# A nanobody against CTP synthetase, step by step

Our target comes from the CTP synthetase of Halobacteriales, the enzyme that converts UTP to CTP. The site lies near the end of this sequence, which may represent a single domain, where a strand leads through a loop into a helix.

The target: MTMAVVAGPDEDGLGDALEVGGATVNRAGGTAARPQLEEAGIVDADLFVLTDARLATSIPVAKDLNPDVRVVVYARDTVPEFARGQAGHIVDPRLLDAETVAEELL

The starting nanobody: QVQLVESGGGSVQAGGSLRLSCAASGNTSSLKAMGWFRQGPGKEREGVASIRIEDGSTYYTDSVKGRFTISQDNAKNTIYLQMNSLKPEDTAMYFCAGVSAQYDGDGRLWLDMYWGRGTQVTVSS

The two are predicted to dock like this:
């Protein structure tokens, strides 16, 4: 069973779509800093889903805590340059809907 | 990799029509969706229309519904945007975008976005 940690408001629904598809979804609170990521279970996660590009500093923290985690950016905003190399998947929700993306990830 | 090239932009009077084309080349069999975004003067980039390659289902932003039509010609790996009843507020740089799904050597999925260079549409009142 896939376990995902989701940061940000998930306004475009990828976290919800993953849950409908059978994944366990834990949501990191606040700014998704190290304590919030740890509390959400990032160390054991298969996916880290970022839904707000302004929280992109969470990407290097997530990779430090779990080097194998697959990072997915599902956000309308552009991801800062420092984080692009660590994000394995970057998708604008306006191009491909959350249900389809969730199906591809699972 | 996928390359996207737009054409068909230009200047037109309000009420007129234009047809944009976006030709995809490279590993086009990996494409899951293509679409159009636009960025007007001093505005953030916004989605306009998209089409899912597999089944042809479409999405339109509210401000263009009934006026714009997205379509695809899979034999040419090309999508089109027919823009009718153009308004001055449609003035923008129009970008083609695509999403591909590819698998690496370990069998892991990669979702990649590709962008064209854009084509200018100017609608004068």
């Amino acid at each position: 069973m896939t376990m995902a940690v989701v940061a940000g408001p998930d306004e475009d629904g990828l976290g919800d779509a993953l849950e409908v598809g059978g994944a366990t979804v834990n949501r990191a609170g606040g700014t998704a800093a190290r304590p919030q990521l740890e509390e959400a279970g990032i160390v054991d996660a298969d996916l880290f889903v970022l839904t707000d590009a302004r929280l992109a500093t969470s990407i290097p923290v997530a990779k430090d805590l779990n080097p194998d985690v697959r990072v997915v950016v599902y956000a309308r905003d552009t991801v800062p340059e420092f984080a692009r190399g660590q994000a394995g998947h970057i998708v604008d929700p306006r191009l491909l809907d959350a249900e389809t993306v969730a199906e591809e990830l699972l | 990799q996928v390359q996207l090239v737009e054409s068909g932009g230009g200047s037109v009077q309000a009420g007129g029509s234009l047809r944009l084309s976006c030709a995809a080349s490279g590993n086009t069999s990996s494409l899951k969706a293509m679409g159009w975004f636009r960025q007007g003067p001093g505005k953030e980039r916004e989605g306009v229309a998209s089409i899912r390659i597999e089944d042809g289902s479409t999405y339109y932003t509210d401000s263009v519904k009934g006026r714009f039509t997205i379509s695809q010609d899979n034999a040419k790996n090309t999508i089109y945007l027919q823009m009718n009843s153009l308004k001055p507020e449609d003035t923008a740089m129009y970008f083609c975008a695509g999403v591909s799904a590819q698998y690496d050597g370990d069998g892991r999925l990669w979702l990649d976005m590709y962008w064209g260079r854009g084509t200018q549409v100017t609608v004068s009142s």

All structures and binding effects here are computed estimates, and only experiments could confirm them. Each step mutates the baseline, meaning the best nanobody so far. Numbering is sequential along each chain, with no antibody scheme, and residues belong to the nanobody unless I assign them to the target.

## CDR3 and its neighbours along the strand and loop

Step 1 combines S57T in CDR2 with W110L and M113T in CDR3, and it outperforms the start in silico. M113 lies against target V91, D92 and L95, whereas threonine hydrogen-bonds to the backbone of target I90 through both its own backbone and its side chain. L110 only grazes the strand where tryptophan rested, and position 57 makes no lasting contact. Pairing with the strand may explain the gain, though no mutation is isolated. All three enter the baseline.

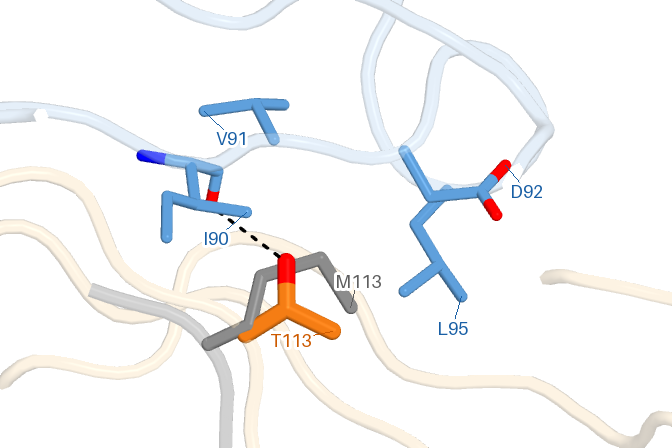
M113T beside target I90, V91, D92 and L95, with the old side chain gray, the new one orange and target residues blue. These views use one predicted model apiece and draw its polar contacts as dashes; the text counts only contacts that most of the models share.

Step 2, S50L with L110Q, underperforms badly in silico. In the baseline, S50 hydrogen-bonds to the backbone of target R94, which a leucine side chain cannot do. The mutant has no reliably predicted complex, however, so the cause stays open.

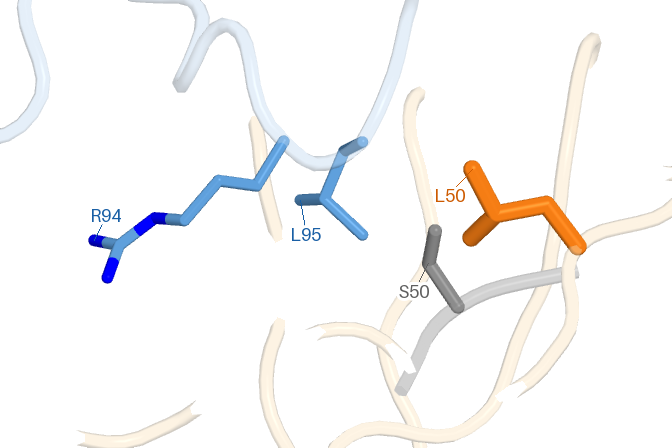
S50L near target R94 and L95.

In step 3, A33I and L109Y also underperform by a wide computed margin. Beforehand, A33 brushes target L95 and L96, and L109 rests on target H89 and E104. Either larger side chain might crowd the interface, but the mutant cannot be placed with confidence.

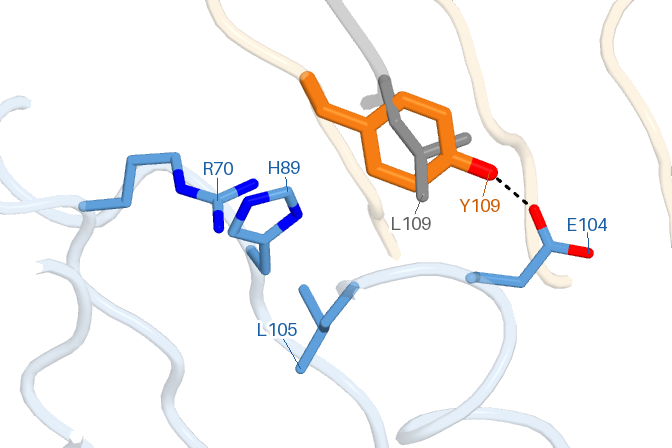
L109Y with target R70, H89, E104 and L105.

Step 4 is D112L, which performs about level with the baseline in silico. Aspartate skims target I90, and leucine merely skims target G88 and I90, so removing the charge seems to buy little here. We keep aspartate.

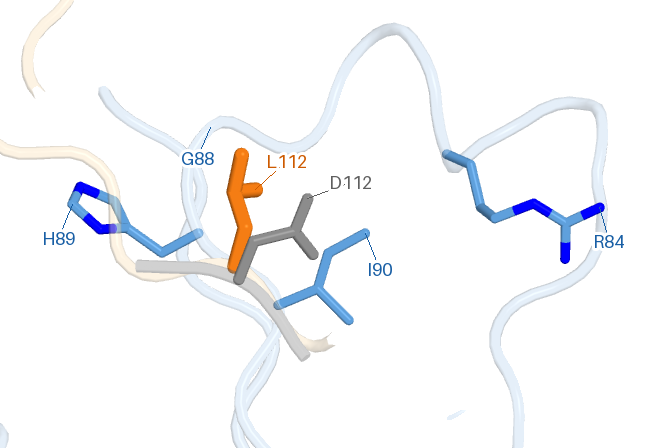
D112L near target R84, G88, H89 and I90.

With L109M, step 5 outperforms the baseline in silico. Methionine keeps the contact with target E104 and gives up target H89. Its neighbours adjust: L110 settles on target H89, L111 shifts its packing from there to target V101, and R108 meets target R70. An unbranched, flexible side chain may let the loop seat better. We carry M109 forward.

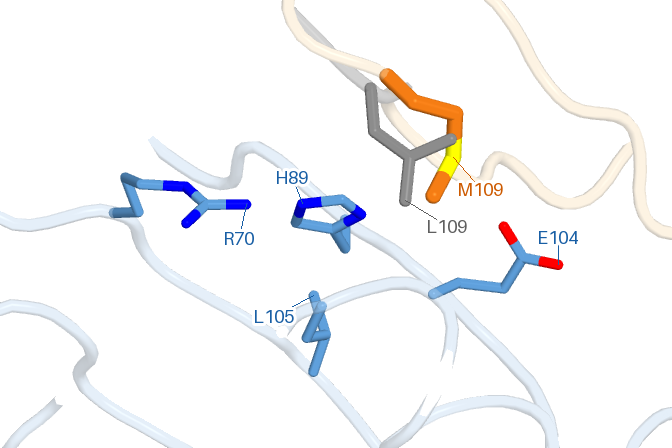
L109M among target R70, H89, E104 and L105.

Step 6 tries Y103R and underperforms in silico. Neither side chain touches the target consistently. A33 loses its packing against target L95, but the contacts do not really explain the result.

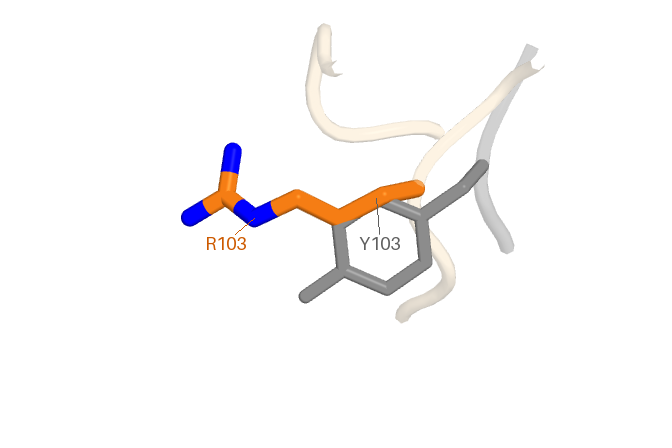
Y103R, with no target residue close enough to draw.

Step 7 pairs A97N with D112I, and in silico it underperforms heavily. Asparagine still contacts target L95, but brings a polar amide to a hydrophobic partner. I112 has no stable contact, and T113 loses its backbone pairing with target I90. Either mutation could be responsible.

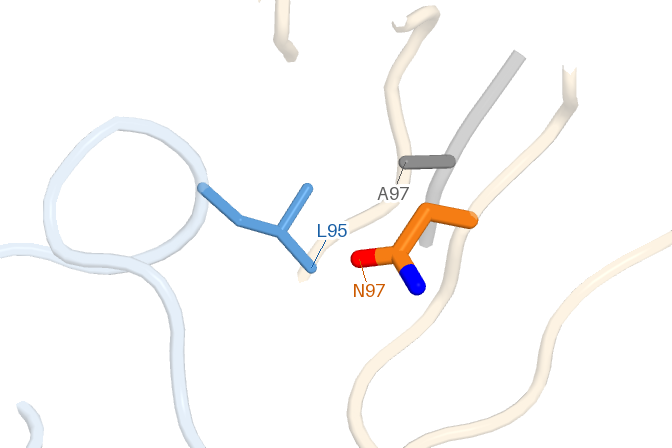
A97N against target L95.

## Between the strand and the helix

R108E, L111T and D112E make up step 8, which greatly underperforms in silico. The charges look attractive: position 108 no longer puts a positive charge near target R70, and E112 forms a salt bridge with target R84. But T111, although hydrogen-bonded to the strand, lacks leucine's packing against target V91 and V101. Possibly that hydrophobic loss outweighs the polar gains.

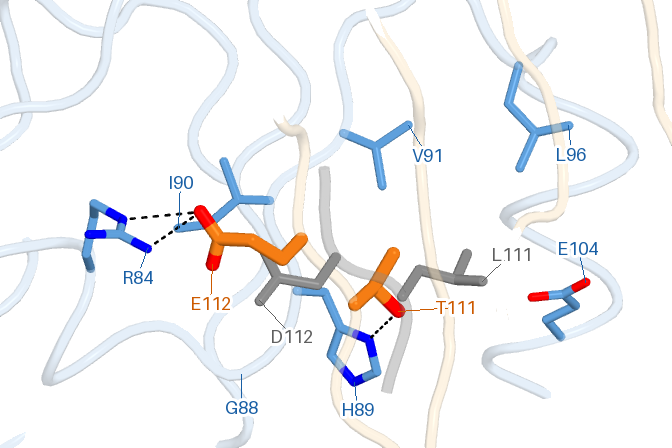
L111T and D112E with target R84, G88, H89, I90 and V91.

Step 9 takes A33I alone, and it underperforms severely in silico. Alanine now sits against target L95, while isoleucine yields no trustworthy arrangement of the complex. I infer that there is room here only for something small, which could also account for step 3.

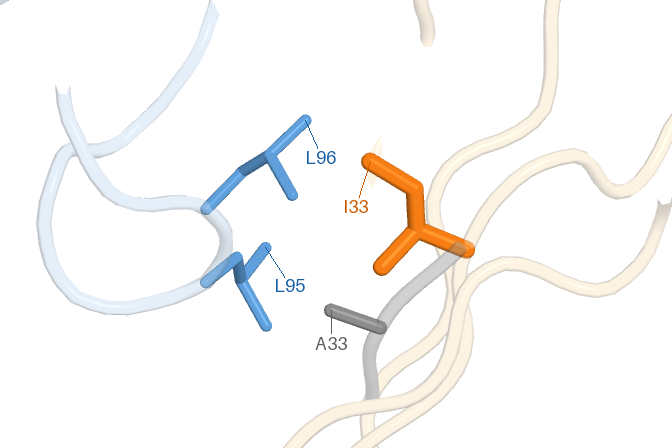
A33I beside target L95 and L96.

In step 10 we have L111Y, D112M and T113D, which together fall far short, underperforming the baseline in silico. Tyrosine keeps the backbone bonds and also reaches target L96 and E104, while M112 only grazes the strand. D113 trades threonine's hydrogen bonds to target I90 for a salt bridge with target R84. Extra bulk or lost strand pairing could be the cost.

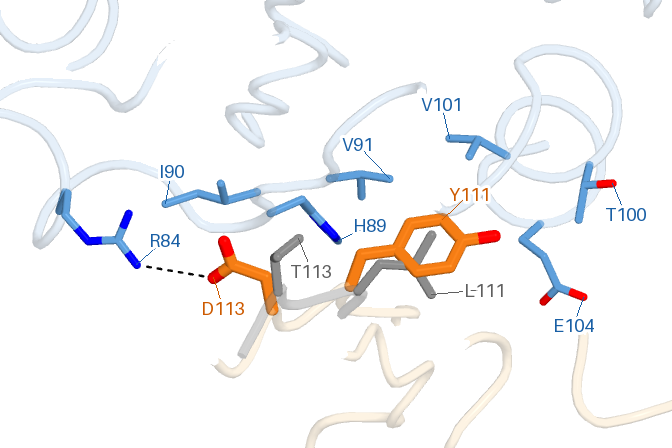
L111Y and T113D with target R84, I90, V91, V101 and E104.

Step 11 isolates L111F, which underperforms sharply in silico. The ring spreads onto target H89, L96, E104 and L105, yet the backbone pairing with target I90 disappears. Touching more of the target need not mean fitting it better: this space seems suited to leucine's size and shape.

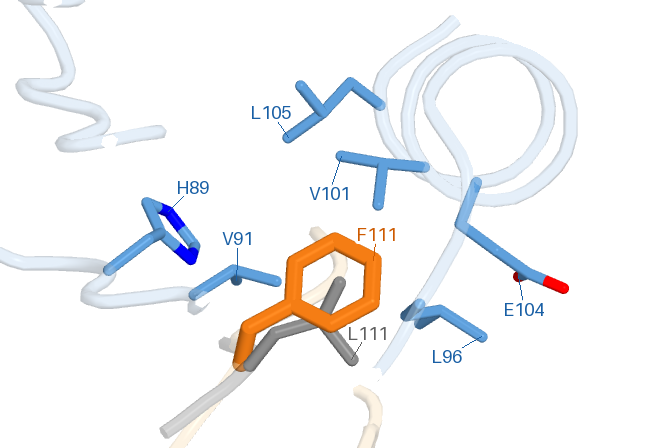
L111F among target H89, V91, L96, V101, E104 and L105.

Step 12 returns to D112L, and the design outperforms the baseline in silico. Leucine now packs against target I90, which aspartate only skims. M109 gains target H89, L111 gains target E104, and R108 eases away from target R70. The only difference from step 4 is M109, so the value of this leucine appears to depend on how the loop is seated. L112 stays.

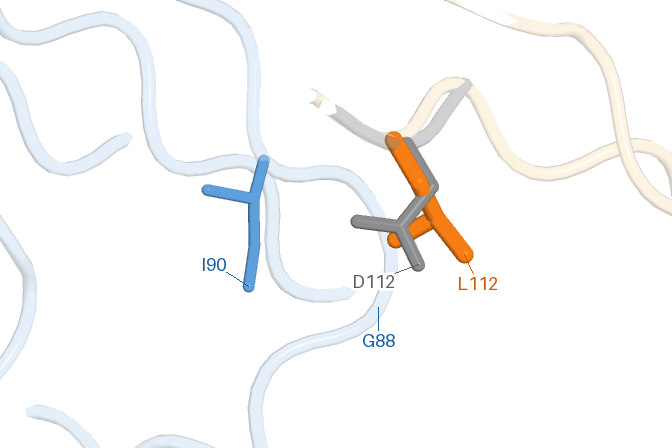
D112L beside target G88 and I90.

Step 13 brings R108Y and L111I, and underperforms by a long way in silico. Position 108 hardly reaches target R70 with either side chain. I111 contacts the helix at target V101 and E104, but loses target V91 and the backbone bonds to target H89 and I90. Branching next to the backbone may pull it off the strand.

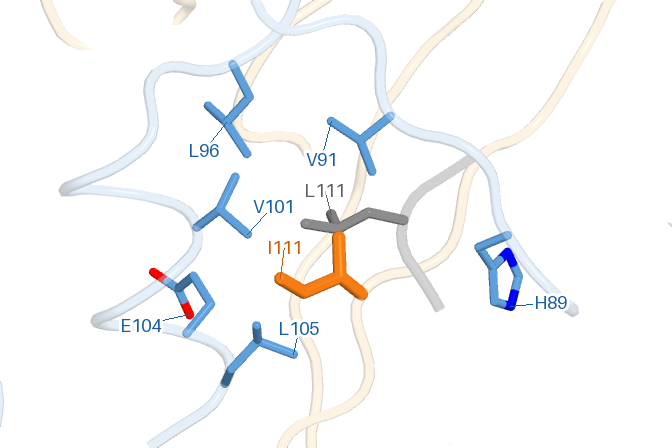
L111I with target H89, V91, V101, E104 and L105.

For step 14, the mutations are G105S, M109L and T113Q, and the result strongly underperforms in silico. Position 105 remains out of contact, and L109 reverses an earlier gain. Q113 keeps a hydrogen bond to target D92 but loses those to target I90, where L112 also loses its packing. Glutamine may be too long to hold the strand as threonine does.

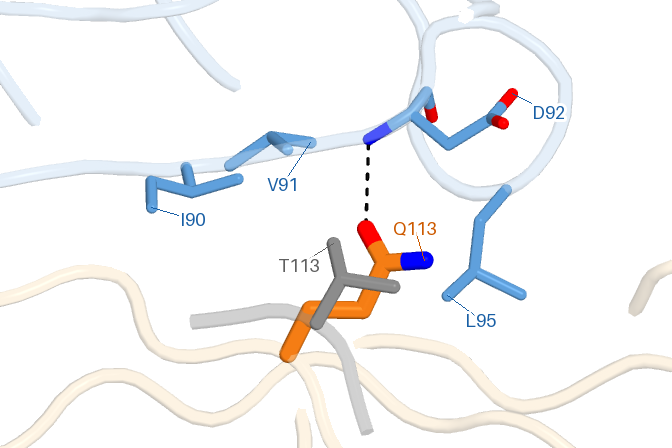
T113Q near target I90, V91, D92 and L95.

## CDR1, CDR2 and the end of CDR3

Step 15, K32Y with S100A, outperforms the baseline in silico. Lysine's salt bridge with target E104 gives way to a tyrosine that both lies against that glutamate and hydrogen-bonds to it, while still contacting target L96. V99 also gains packing against target V91. A ring with a hydroxyl plausibly suits this partly hydrophobic, partly polar patch. Position 100 makes no lasting contact, but could contribute indirectly. Both mutations join the baseline.

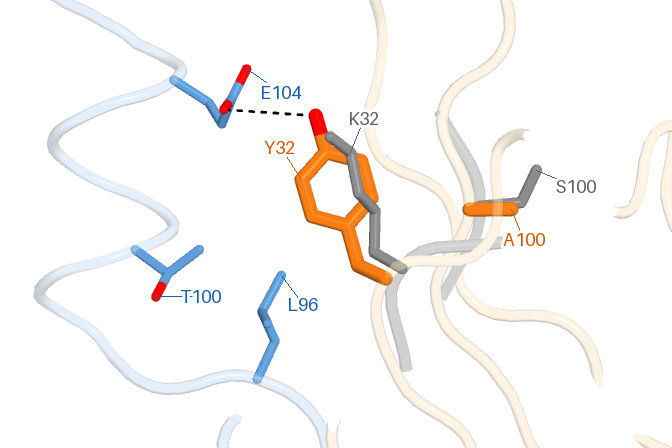
K32Y and S100A with target L96, T100 and E104.

Y32L, D55S and T113N follow in step 16 and underperform substantially in silico. L32 retains target L96 but loses target E104, and position 55 stays out of contact. N113 preserves the backbone pairing with target I90 without threonine's side-chain bond to it, and L112 slips off that residue. Losses at either patch could matter.

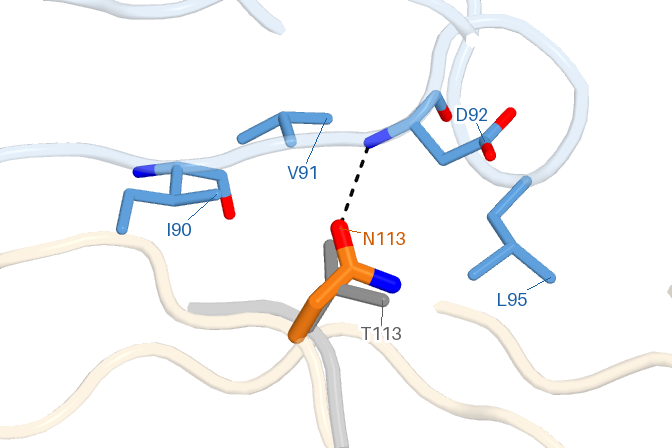
T113N beside target I90, V91, D92 and L95.

Step 17 combines Y32M, L112N and T113D; in silico, it underperforms by a large margin. Methionine keeps tyrosine's packing partners but lacks its hydrogen bond, and N112 only brushes the strand. D113 retains the backbone pairing and bridges to target R84, but loses the side-chain bonds to the backbone of target I90 and D92. Once again, that salt bridge does not rescue the design.

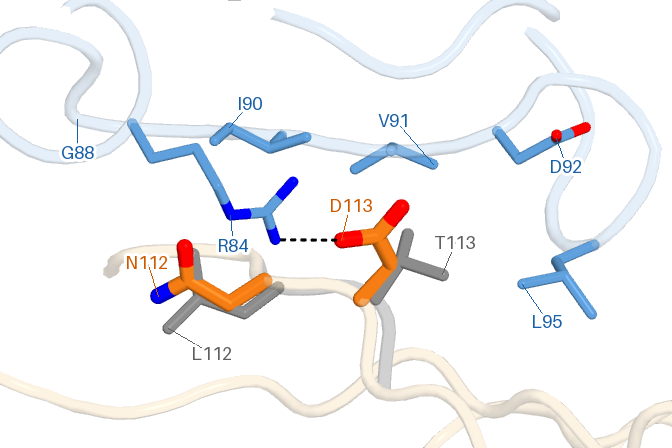
T113D and L112N with target R84, G88, I90 and D92.

With S50H, R52Y and A97Y, step 18 drastically underperforms in silico. In the baseline, S50 bonds to the backbone of target R94, R52 forms a salt bridge with target D97 and a hydrogen bond to target T100, and A97 touches target L95. Bulky rings may disrupt all of this, though there is no dependable model of the mutant complex to inspect.

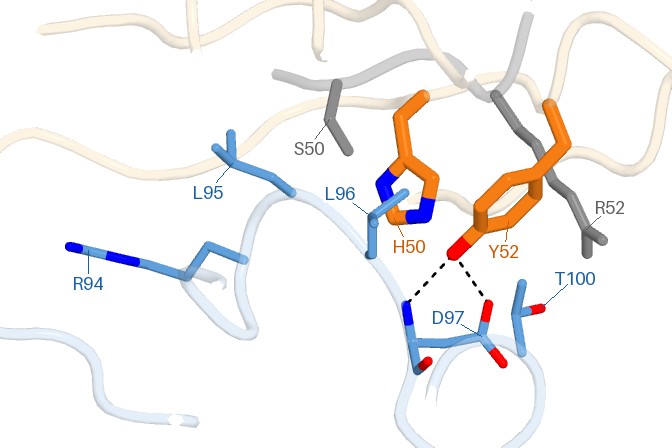
R52Y and S50H near target R94, L95, L96, D97 and T100.

## The whole interface

The best design is the one from step 15, carrying K32Y, S57T, S100A, L109M, W110L, D112L and M113T. It far outperforms the start in silico, and its interface is predicted with confidence.

Its sequence: QVQLVESGGGSVQAGGSLRLSCAASGNTSSLYAMGWFRQGPGKEREGVASIRIEDGTTYYTDSVKGRFTISQDNAKNTIYLQMNSLKPEDTAMYFCAGVAAQYDGDGRMLLLTYWGRGTQVTVSS

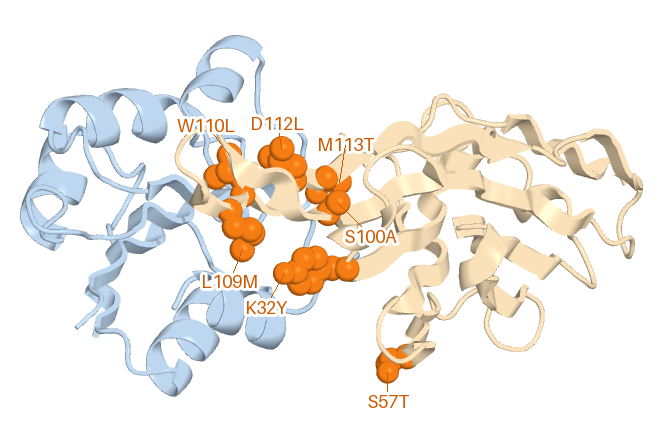
The final complex, with the target pale blue, the nanobody pale orange and side chains that differ from the start as orange spheres.

So what does this target want? The predictions favor a CDR3 that pairs its backbone with the strand at target I90. That means leucine at 111, reaching target V91 and V101, and threonine at 113, offering a short hydrogen-bonding side chain, although position 113 is never varied alone. Flexible methionine at 109 and leucines at 110 and 112 complete the hydrophobic packing.

Around target L95, the favored design keeps hydrophobic F37 and V99 with small A33 and A97. Its polar contacts run from Y32 to target E104, from S50 to the backbone of target R94, and from R52 to target D97 and T100.

The predictions argue against bulk at 33, aromatic or beta-branched residues at 111, and arginine at 103. More tentatively, since the evidence comes from combined mutations, they disfavor larger residues at 50 and 97, and salt bridges to target R84 that come at the expense of strand hydrogen bonds or hydrophobic fit.